# Notebook: a 75-residue minibinder against an antibiotic biosynthesis monooxygenase

The target was an antibiotic biosynthesis monooxygenase from Alphaproteobacteria; the stretch used may be one domain of a longer protein.

Target sequence: MKRRGRRRARPLGRNRGGTGMLYLVATLKTVTGERAAVVAAARPCIEATRQEPGCLRYDLFESVTDPDLLTFIEAWEDEAALARHGTMPHVLAWRAASAPHRTTTQLEIIFPDRVEVR

Starting binder sequence: QVFELDGLSEALAAAPSFDEVSRRIAEALLERYGDDPEAREIAEVLLERGYWSDPVLIVPLDPDDAGRLSVRLAR

Folding the sequences together gives this model.
């Protein structure tokens, strides 16, 4: 990892990498024909999660080429924020509601050295 | 088989990381159900992969109490 000169006190827009923040990519396979039900179950969780302290991003995407595939892309201020998110009632409710309609879930937790927003 | 846990609200709220949430759930399973080989299998998965991952399914018993959970293998 290289240290680089960066503007200090910039008030807007940039999230500096290397410490603290993290991304999570959750890939979900759904039971054939049931993707829409999983999306519907996720909507209240998405709305509530975006209100959590430390949630930087929380988005759900449908695959255009695999009708049984969903992907969450999330960004969190730190590991503690992600940990608290995992215990929230809206998350637990989402996991319960979606469970009959999901076959597998895989998580990728990414600790970036640097993030540049352009 | 479904394993029920309770009393975890403070421990889970205080967890500083994702790994620590998984560890605290695994410890609670082993404390209450440690003589059951399936509970031990679930605890191993939680410690290796976390409680978000297959094949472990965690479901709330009470939507207003994050410390009351059911835990099972989703097959």
């Amino acid at each position: 990892m290289k240290r680089r000169g960066r503007r200090r006190a910039r008030p807007l827009g940039r999230n500096r990498g290397g410490t603290g923040m993290l991304y999570l990519v959750a890939t979900l396979k759904t039971v054939t024909g049931e993707r829409a039900a999983v999306v519907a179950a996720a909507r209240p969780c998405i709305e509530a999660t975006r209100q959590e302290p430390g949630c930087l991003r929380y988005d759900l995407f449908e695959s255009v080429t695999d009708p049984d595939l969903l992907t969450f892309i999330e960004a969190w201020e730190d590991e503690a924020a992600l940990a608290r998110h995992g215990t929230m009632p809206h998350v637990l409710a989402w996991r319960a509601a979606s469970a009959p309609h999901r076959t597998t879930t895989q998580l990728e937790i990414i600790f970036p050295d640097r993030v540049e927003v352009r | 088989q479904v394993f029920e846990l309770d009393g975890l609200s403070e421990a889970l709220a205080a967890a500083p990381s994702f790994d620590e949430v998984s560890r605290r759930i695994a410890e609670a399973l082993l404390e209450r159900y440690g003589d059951d080989p399936e509970a031990r299998e679930i605890a191993e998965v939680l410690l290796e992969r976390g409680y978000w991952s297959d094949p472990v399914l965690i479901v709330p018993l009470d939507p207003d109490d994050a410390g009351r959970l059911s835990v099972r293998l989703a097959r």

The binder was aimed at a patch built mainly from two target helices, covering E79 to T87 and L92 to A99, with strand residues such as L107 and I109 alongside. The patch is largely greasy, with charge at E79, R84 and R95. In the starting design, binder residues L12, F18 and V21 lay against the first helix and its end, L57, V59 and P60 lay along the second, and the loop residues Y51 and W52 sat near G86 and R95.

Structures and outcomes alike were computed: a structure prediction model's rating of the interface stood in for the effect of each change, and nothing was measured. Each step below tested substitutions on the best design so far.

## 1. P16E + I25Y

Relative to the best design so far, here the starting one, P16E + I25Y was predicted to make the binder a better binder of the target. P16, in the loop before helix 2, had shared a backbone-to-backbone hydrogen bond with target A80. E16 lost that bond but rested against A80 with its side chain. On helix 2, I25 had touched nothing steadily, while Y25 made light contact with target T87, plausibly because tyrosine is the longer side chain. The whole pose also shifted, and Y51 gained a side-chain hydrogen bond to the backbone of A83, so neither substitution can be credited alone. The pair was carried forward.

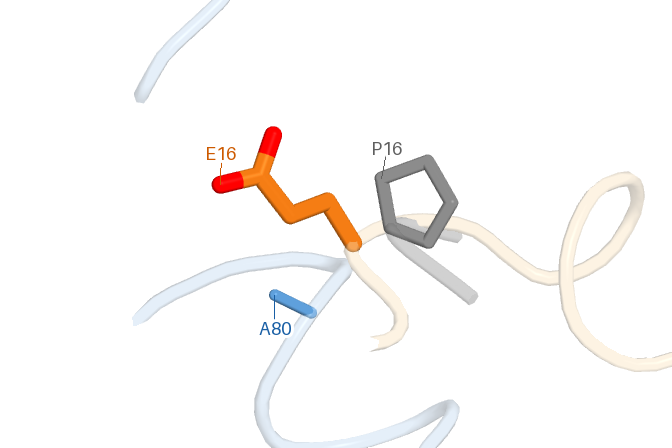
Close-up of P16E, with the old side chain in gray, the new one in orange and target residue A80 in blue. Each close-up shows one of several predicted models, with close polar atoms joined by dashes; the description keeps to bonds found in a majority of the models.

## 2. L12V + P63M + D65E

When it came to L12V + P63M + D65E, predicted binding to the target got far worse. Before the change, L12 on helix 1 packed against target T87, while the loop residues P63 and D65 only grazed P89. Afterward the model could not place the binder reliably, so there were no new contacts to read. Valine is shorter than leucine, and a weaker hold on T87 may have contributed, but the three substitutions were not separated. The best design so far was kept.

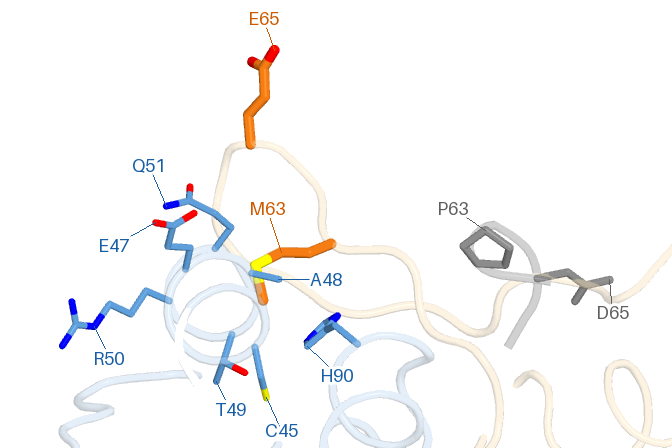
Close-up of P63M and D65E, with the variant laid onto the earlier design's pose and target residues including E47, R50 and H90 drawn.

## 3. A15N + V21L

The A15N + V21L variant was built from the best design so far. Toward the target, it was predicted to be far the weaker binder. A15, in the loop after helix 1, had given a backbone hydrogen bond to target R84, and V21 on helix 2 had packed against A83 and T87. Again the model settled on no trustworthy placement. Leucine is bulkier than valine, so crowding against the target helix is one possible reason, though the N15 change could equally be to blame. The variant was set aside.

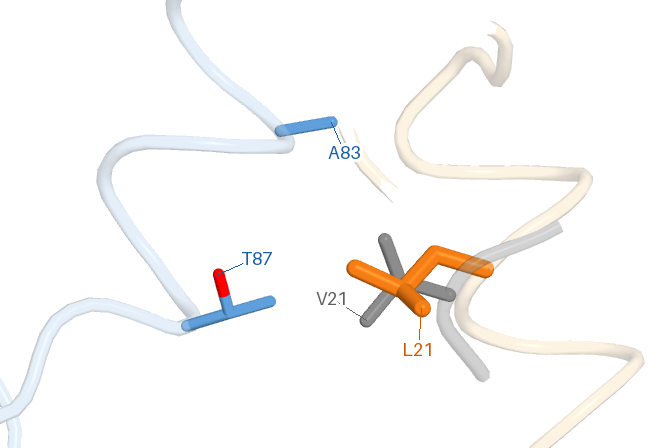
Close-up of V21L, with target residues A83 and T87 drawn.

## 4. L12D + F18I + Y51L

The L12D + F18I + Y51L variant was predicted to engage the target less strongly than the best design so far did. D12 no longer touched T87. I18 kept its packing on L82 and A83 but lost E79 and I109, along with the backbone hydrogen bond that F18 had made to E79. L51 still lay against G86, yet without the tyrosine's side-chain hydrogen bond to the backbone of A83. The pose moved, and P60 lost its contacts with P89 and A93. Likely reason: polar or smaller side chains replaced ones that had been filling a greasy surface. The three changes cannot be ranked against one another, and none was kept.

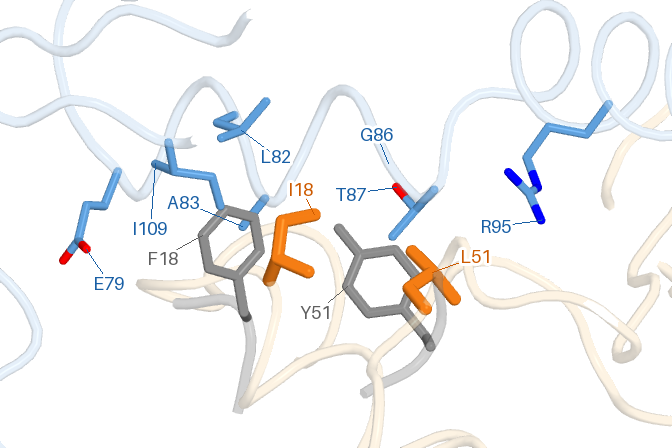
Close-up of F18I and Y51L, with target residues including E79, L82, A83, G86 and I109 drawn.

## 5. L12I + A13V

Consider L12I + A13V, which was predicted to worsen binding. Both positions are on helix 1. I12 only skimmed T87, where L12 had packed firmly, and V13 lost the light touch that A13 had on R84. The pose shifted too: F18 moved off E79, L82 and A83 and onto L107, while W52 picked up V91. Isoleucine is as greasy as leucine but branches differently, so shape, not greasiness, may have mattered at T87. With A13V present as well, that remains a guess. The best design so far stood.

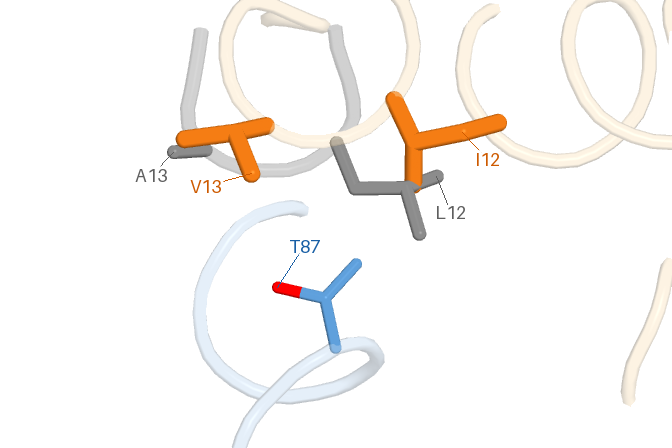
Close-up of L12I and A13V, with the old binder laid onto the new pose and target residue T87 drawn.

## 6. R24V + V59T

After R24V + V59T, the binder was predicted to hold on to the target more tightly than the best design so far did. The contacts do not explain why. Position 24, on helix 2, touched nothing steadily as either arginine or valine. On strand 2, V59 had packed against target A96, whereas T59 made only light contact with A96 and L92. Threonine is close to valine in size, which may be why the swap was tolerated there, but the gain itself cannot be assigned to either substitution. Both were carried forward.

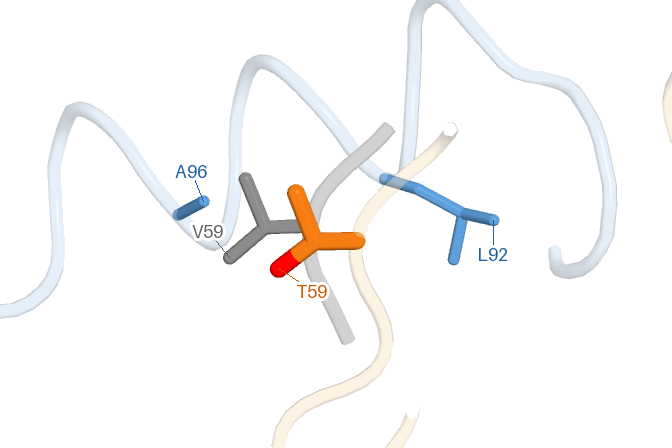
Close-up of V59T, with target residues L92 and A96 drawn.

## 7. F18M + D65S

Relative to the best design so far, F18M + D65S was predicted to make an equivalent binder of the target. M18 still packed on L82 and I109 but gave up E79 and A83, together with the backbone hydrogen bond to E79. S65 grazed P89 just as D65 had. Elsewhere, S17 settled against E79, while the backbone bond from A15 to R84 and the side-chain bond from Y51 to A83 vanished. Methionine is long and greasy, so it could plausibly stand in for much of what phenylalanine did. With no gain, the design was left unchanged.

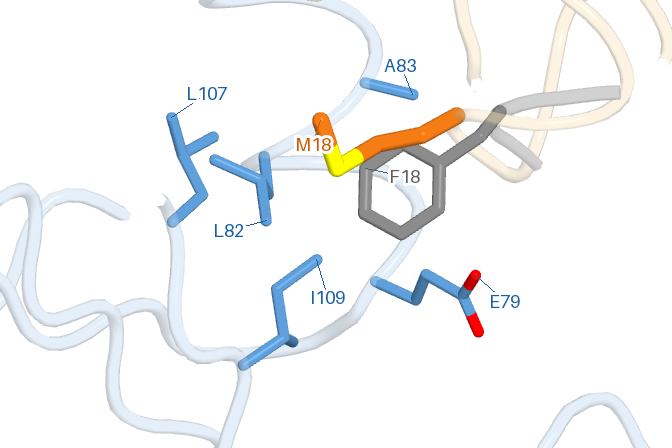
Close-up of F18M, with target residues E79, L82, A83, L107 and I109 drawn.

## 8. S17L + V56W

With S17L + V56W, predicted binding to the target got far worse. S17, in the loop leading into helix 2, had lightly touched E79 and A83; L17 packed on E79 instead. On strand 2, V56 had brushed R95, and W56 touched nothing steadily. The A15 bond to R84 and the packing of P60 on P89 also disappeared. A greasy leucine against the charged E79 is a poor chemical match, which may be part of the answer, but W56 could have done as much harm. Neither was kept.

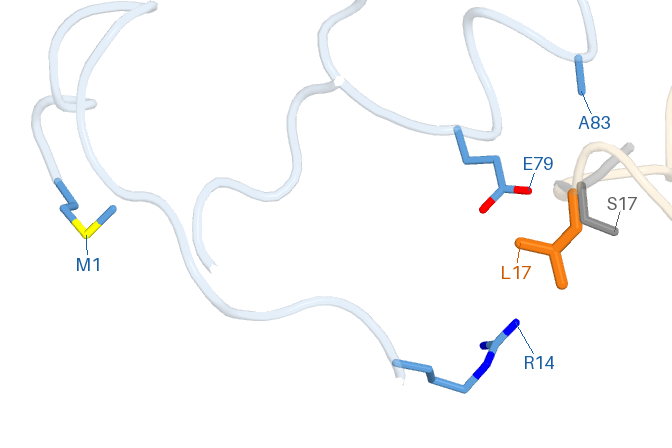
Close-up of S17L, with target residues M1, R14, E79 and A83 drawn.

## 9. W52M + L69I + V71I

The W52M + L69I + V71I variant was built from the best design so far. Toward the target, it was predicted to be far the stronger binder. On paper it gave up a lot: W52 had packed on L24, L82, G86 and L107, and M52 kept only the backbone hydrogen bond to R95. On strand 3, I69 gained a faint touch on L92, and I71, like V71, reached nothing. Y25 now packed firmly on T87, while E16 came away from A80. The contact list does not account for so large a gain, and the three changes were not tested apart. All three were carried forward.

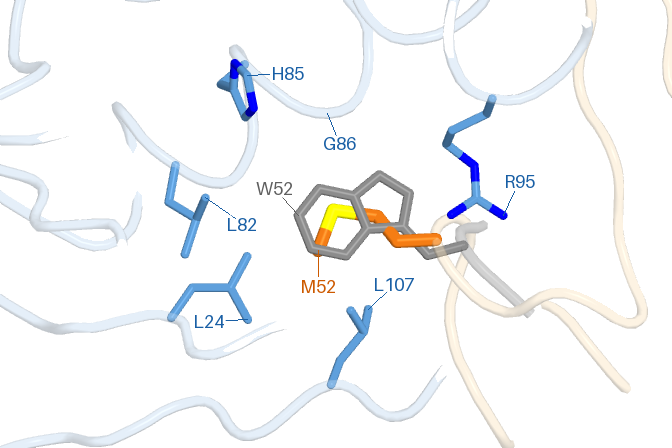
Close-up of W52M, with target residues L24, L82, H85, G86, R95 and L107 drawn.

## 10. Y51E + S53A

The Y51E + S53A variant was predicted to engage the target far less strongly than the best design so far did. Y51 had packed on A83 and G86 and used its side chain to hydrogen-bond the backbone of A83. E51 did none of this. Position 53, in the same loop, made no steady contact before or after. Y25 also lost T87, though E16 regained A80. The likeliest reading is that a charged, non-aromatic side chain could not replace the tyrosine, although S53A was never tested separately. The substitutions were dropped.

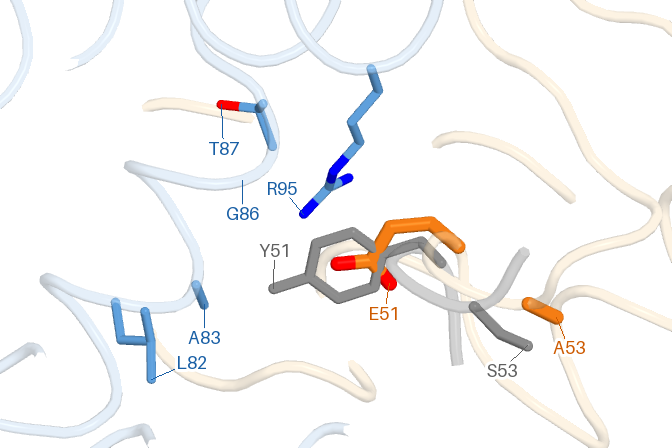
Close-up of Y51E and S53A, with target residues L82, A83, G86, T87 and R95 drawn.

## 11. L12M + L57R

Consider L12M + L57R, which was predicted to worsen binding by a wide margin. M12 still packed on T87, so the visible loss was on strand 2, where L57 had lain against R95 and A96 and R57 held neither. Arginine carries the same positive charge as the target's R95, and repulsion there is a reasonable inference. L12M cannot be cleared on this evidence, since a kept contact is not proof of a harmless change. The best design so far remained in place.

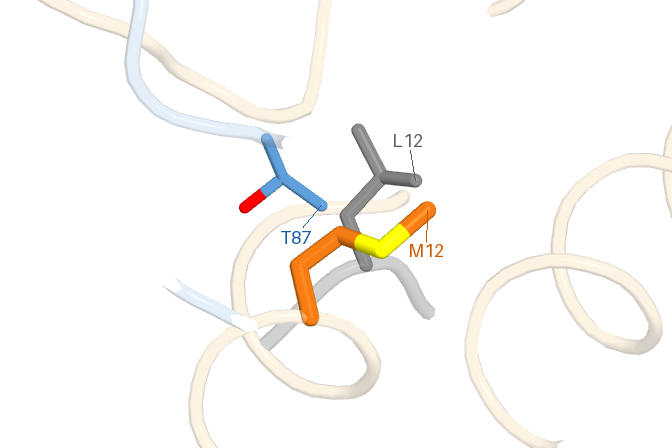
Close-up of L12M, with target residue T87 drawn.

## 12. E16T + T59L

After E16T + T59L, the binder was predicted to hold on to the target far more loosely than the best design so far did. The local contacts looked no poorer. T16 packed on A80 and formed a backbone-to-backbone hydrogen bond with it, where E16 had only touched E79 and A80 lightly. L59 packed on A96, as T59 had. The one listed loss was the backbone bond from A15 to R84, which seems too little to explain a drop of this size. The cause stayed open, and both substitutions were discarded.

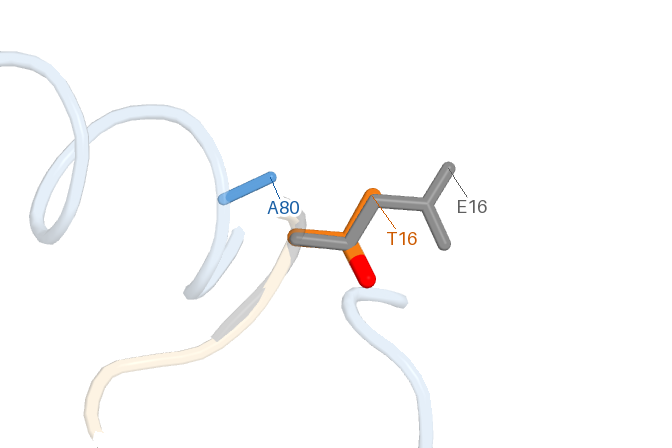
Close-up of E16T, with target residue A80 drawn.

## 13. I58F + P63F

Relative to the best design so far, I58F + P63F was predicted to make the binder neither better nor worse at binding the target. On strand 2, F58 packed on L92 just as I58 had. In the following loop, P63 had barely met P89, while F63 packed on P89, H90 and A93. The larger aromatic ring probably reached further, yet the added contact brought no predicted benefit. The design was not updated.

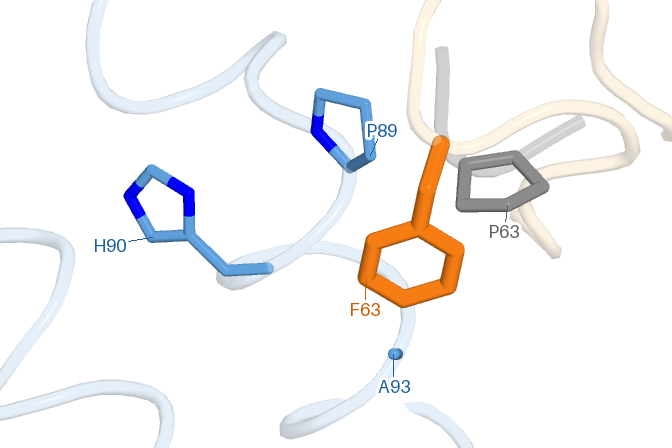
Close-up of P63F, with target residues P89, H90 and A93 drawn.

## 14. E16P + S17E + D54H

When it came to E16P + S17E + D54H, predicted binding to the target got worse. P16 touched E79 and A80 as lightly as E16 had. E17 packed on E79, placing two negative charges close together, and that repulsion is the most plausible fault. In the loop before strand 2, D54 had brushed R102, and H54 brushed R95 instead. M52 gained packing on G86, while A15 lost its bond to R84. Three changes at once leave the blame shared, and none was kept.

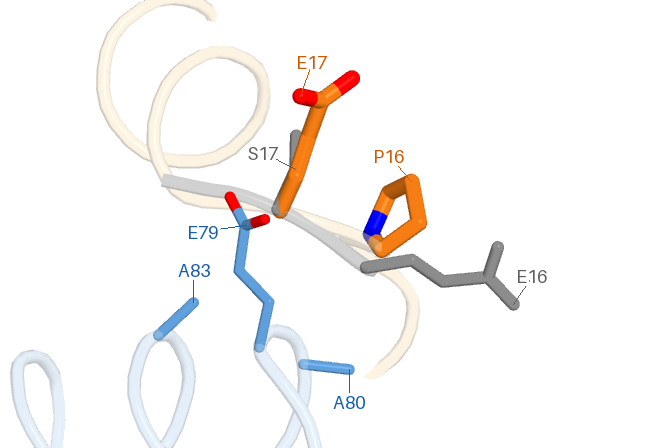
Close-up of S17E and E16P, with target residues E79, A80 and A83 drawn.

## 15. Q1R + S17D + T59R

The Q1R + S17D + T59R variant was built from the best design so far. Toward the target, it was predicted to be the weaker binder. D17 packed on E79, again setting an acid beside an acid, which probably counted against it. R59 still packed on A96, as T59 had, and position 1 made no steady contact with either side chain. R59 may also have contributed, so the loss is not D17's alone. The best design so far was retained.

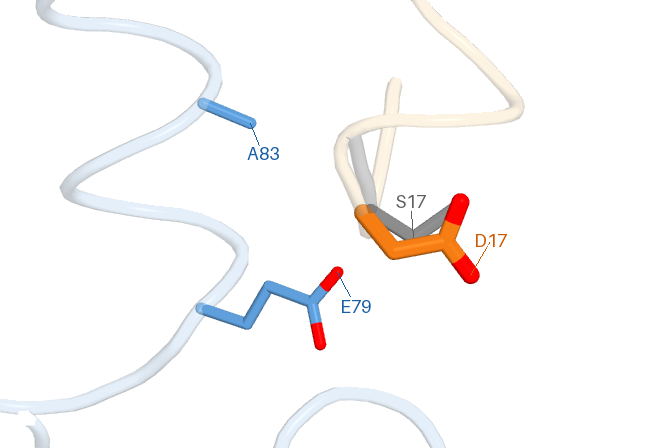
Close-up of S17D, with target residues E79 and A83 drawn.

## 16. Y25L + M52W + A66N

The Y25L + M52W + A66N variant was predicted to engage the target far less strongly than the best design so far did, despite a fuller set of contacts. W52 packed on G86, V91, R95 and L107 and kept the backbone bond to R95. N66, in the loop before strand 3, packed on T87 and P89 and hydrogen-bonded to T87. The clear loss was at position 25, where L25 no longer reached T87; leucine is shorter than tyrosine and has no ring. That may be part of the cause, but the three were not separated. All were rejected.

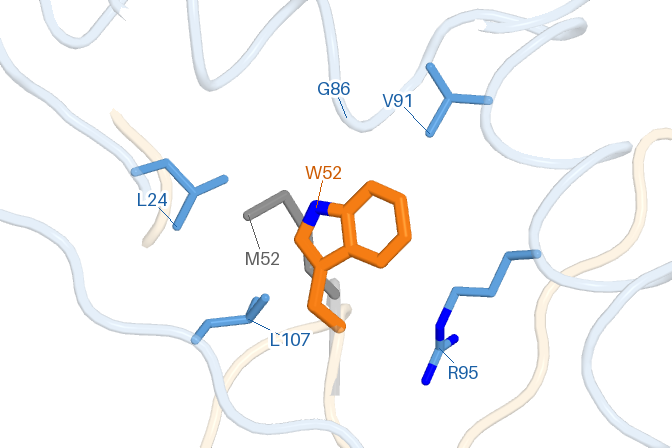
Close-up of M52W, with target residues L24, G86, V91, R95 and L107 drawn.

## 17. A13E + F18W

Consider A13E + F18W, which was predicted to worsen binding by a large amount. E13 touched R84 as lightly as A13 had. W18 packed on L82, A83, L107 and I109, but lost E79, both the packing and the backbone hydrogen bond. Around it, the A15 bond to R84 and the packing of Y25 on T87 went too, while E16 and M52 gained contacts with A80 and G86. Tryptophan is larger than phenylalanine and may have crowded the site, though E13 cannot be excluded. The variant was not adopted.

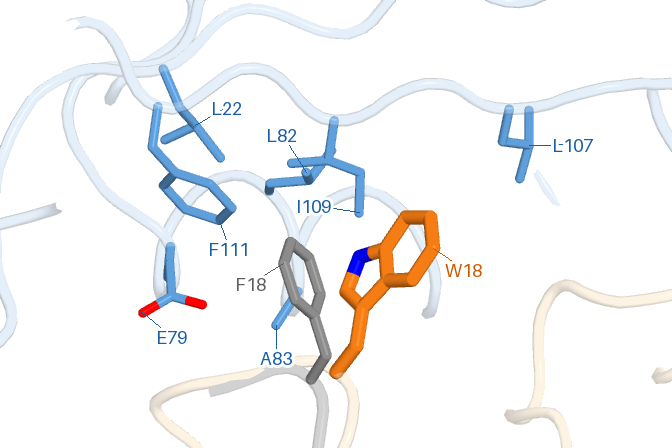
Close-up of F18W, with target residues including E79, L82, A83, L107 and I109 drawn.

## Where the run ended

The best design overall was the one from step 9, carrying P16E, R24V, I25Y, W52M, V59T, L69I and V71I. It was predicted to bind far better than the starting design, with a confidently modelled interface.

Final binder sequence: QVFELDGLSEALAAAESFDEVSRVYAEALLERYGDDPEAREIAEVLLERGYMSDPVLITPLDPDDAGRISIRLAR

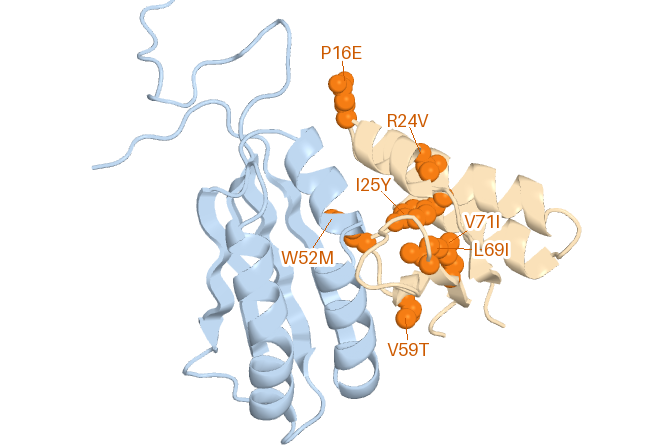
The whole final complex, with the target in pale blue, the binder in pale orange and the side chains that differ from the start shown as orange spheres.

## What this target wants from a binder

The predictions favor a greasy, well-fitted face against the target's two helices. At position 12, leucine against T87 was never bettered: valine, aspartate, isoleucine and methionine all came in losing combinations. Position 18 wants a large greasy side chain over L82 and I109. Phenylalanine served well and methionine appeared equivalent, while isoleucine and tryptophan came with losses. At position 25, tyrosine reached T87 where isoleucine and leucine did not.

Position 51 favors tyrosine, whose ring packs on G86 and whose side chain bonds to the backbone of A83; leucine and glutamate both accompanied losses. Along strand 2, a greasy residue at 57 suits R95 and A96, and an arginine there is best avoided. Threonine at 59 was preferred in company with other changes, and neither leucine nor arginine improved on it.

Position 17 is best left as a small serine. Acids there sat beside E79 in two weaker variants, and leucine did no better. At position 52, methionine was favored over tryptophan in both comparisons, always alongside other changes and despite its fewer contacts.

That last point carries a wider caution. Several variants gained contacts without gaining predicted strength, so counting contacts is a poor guide here. Because every step combined substitutions, these preferences are best treated as leads to test one at a time, and then at the bench.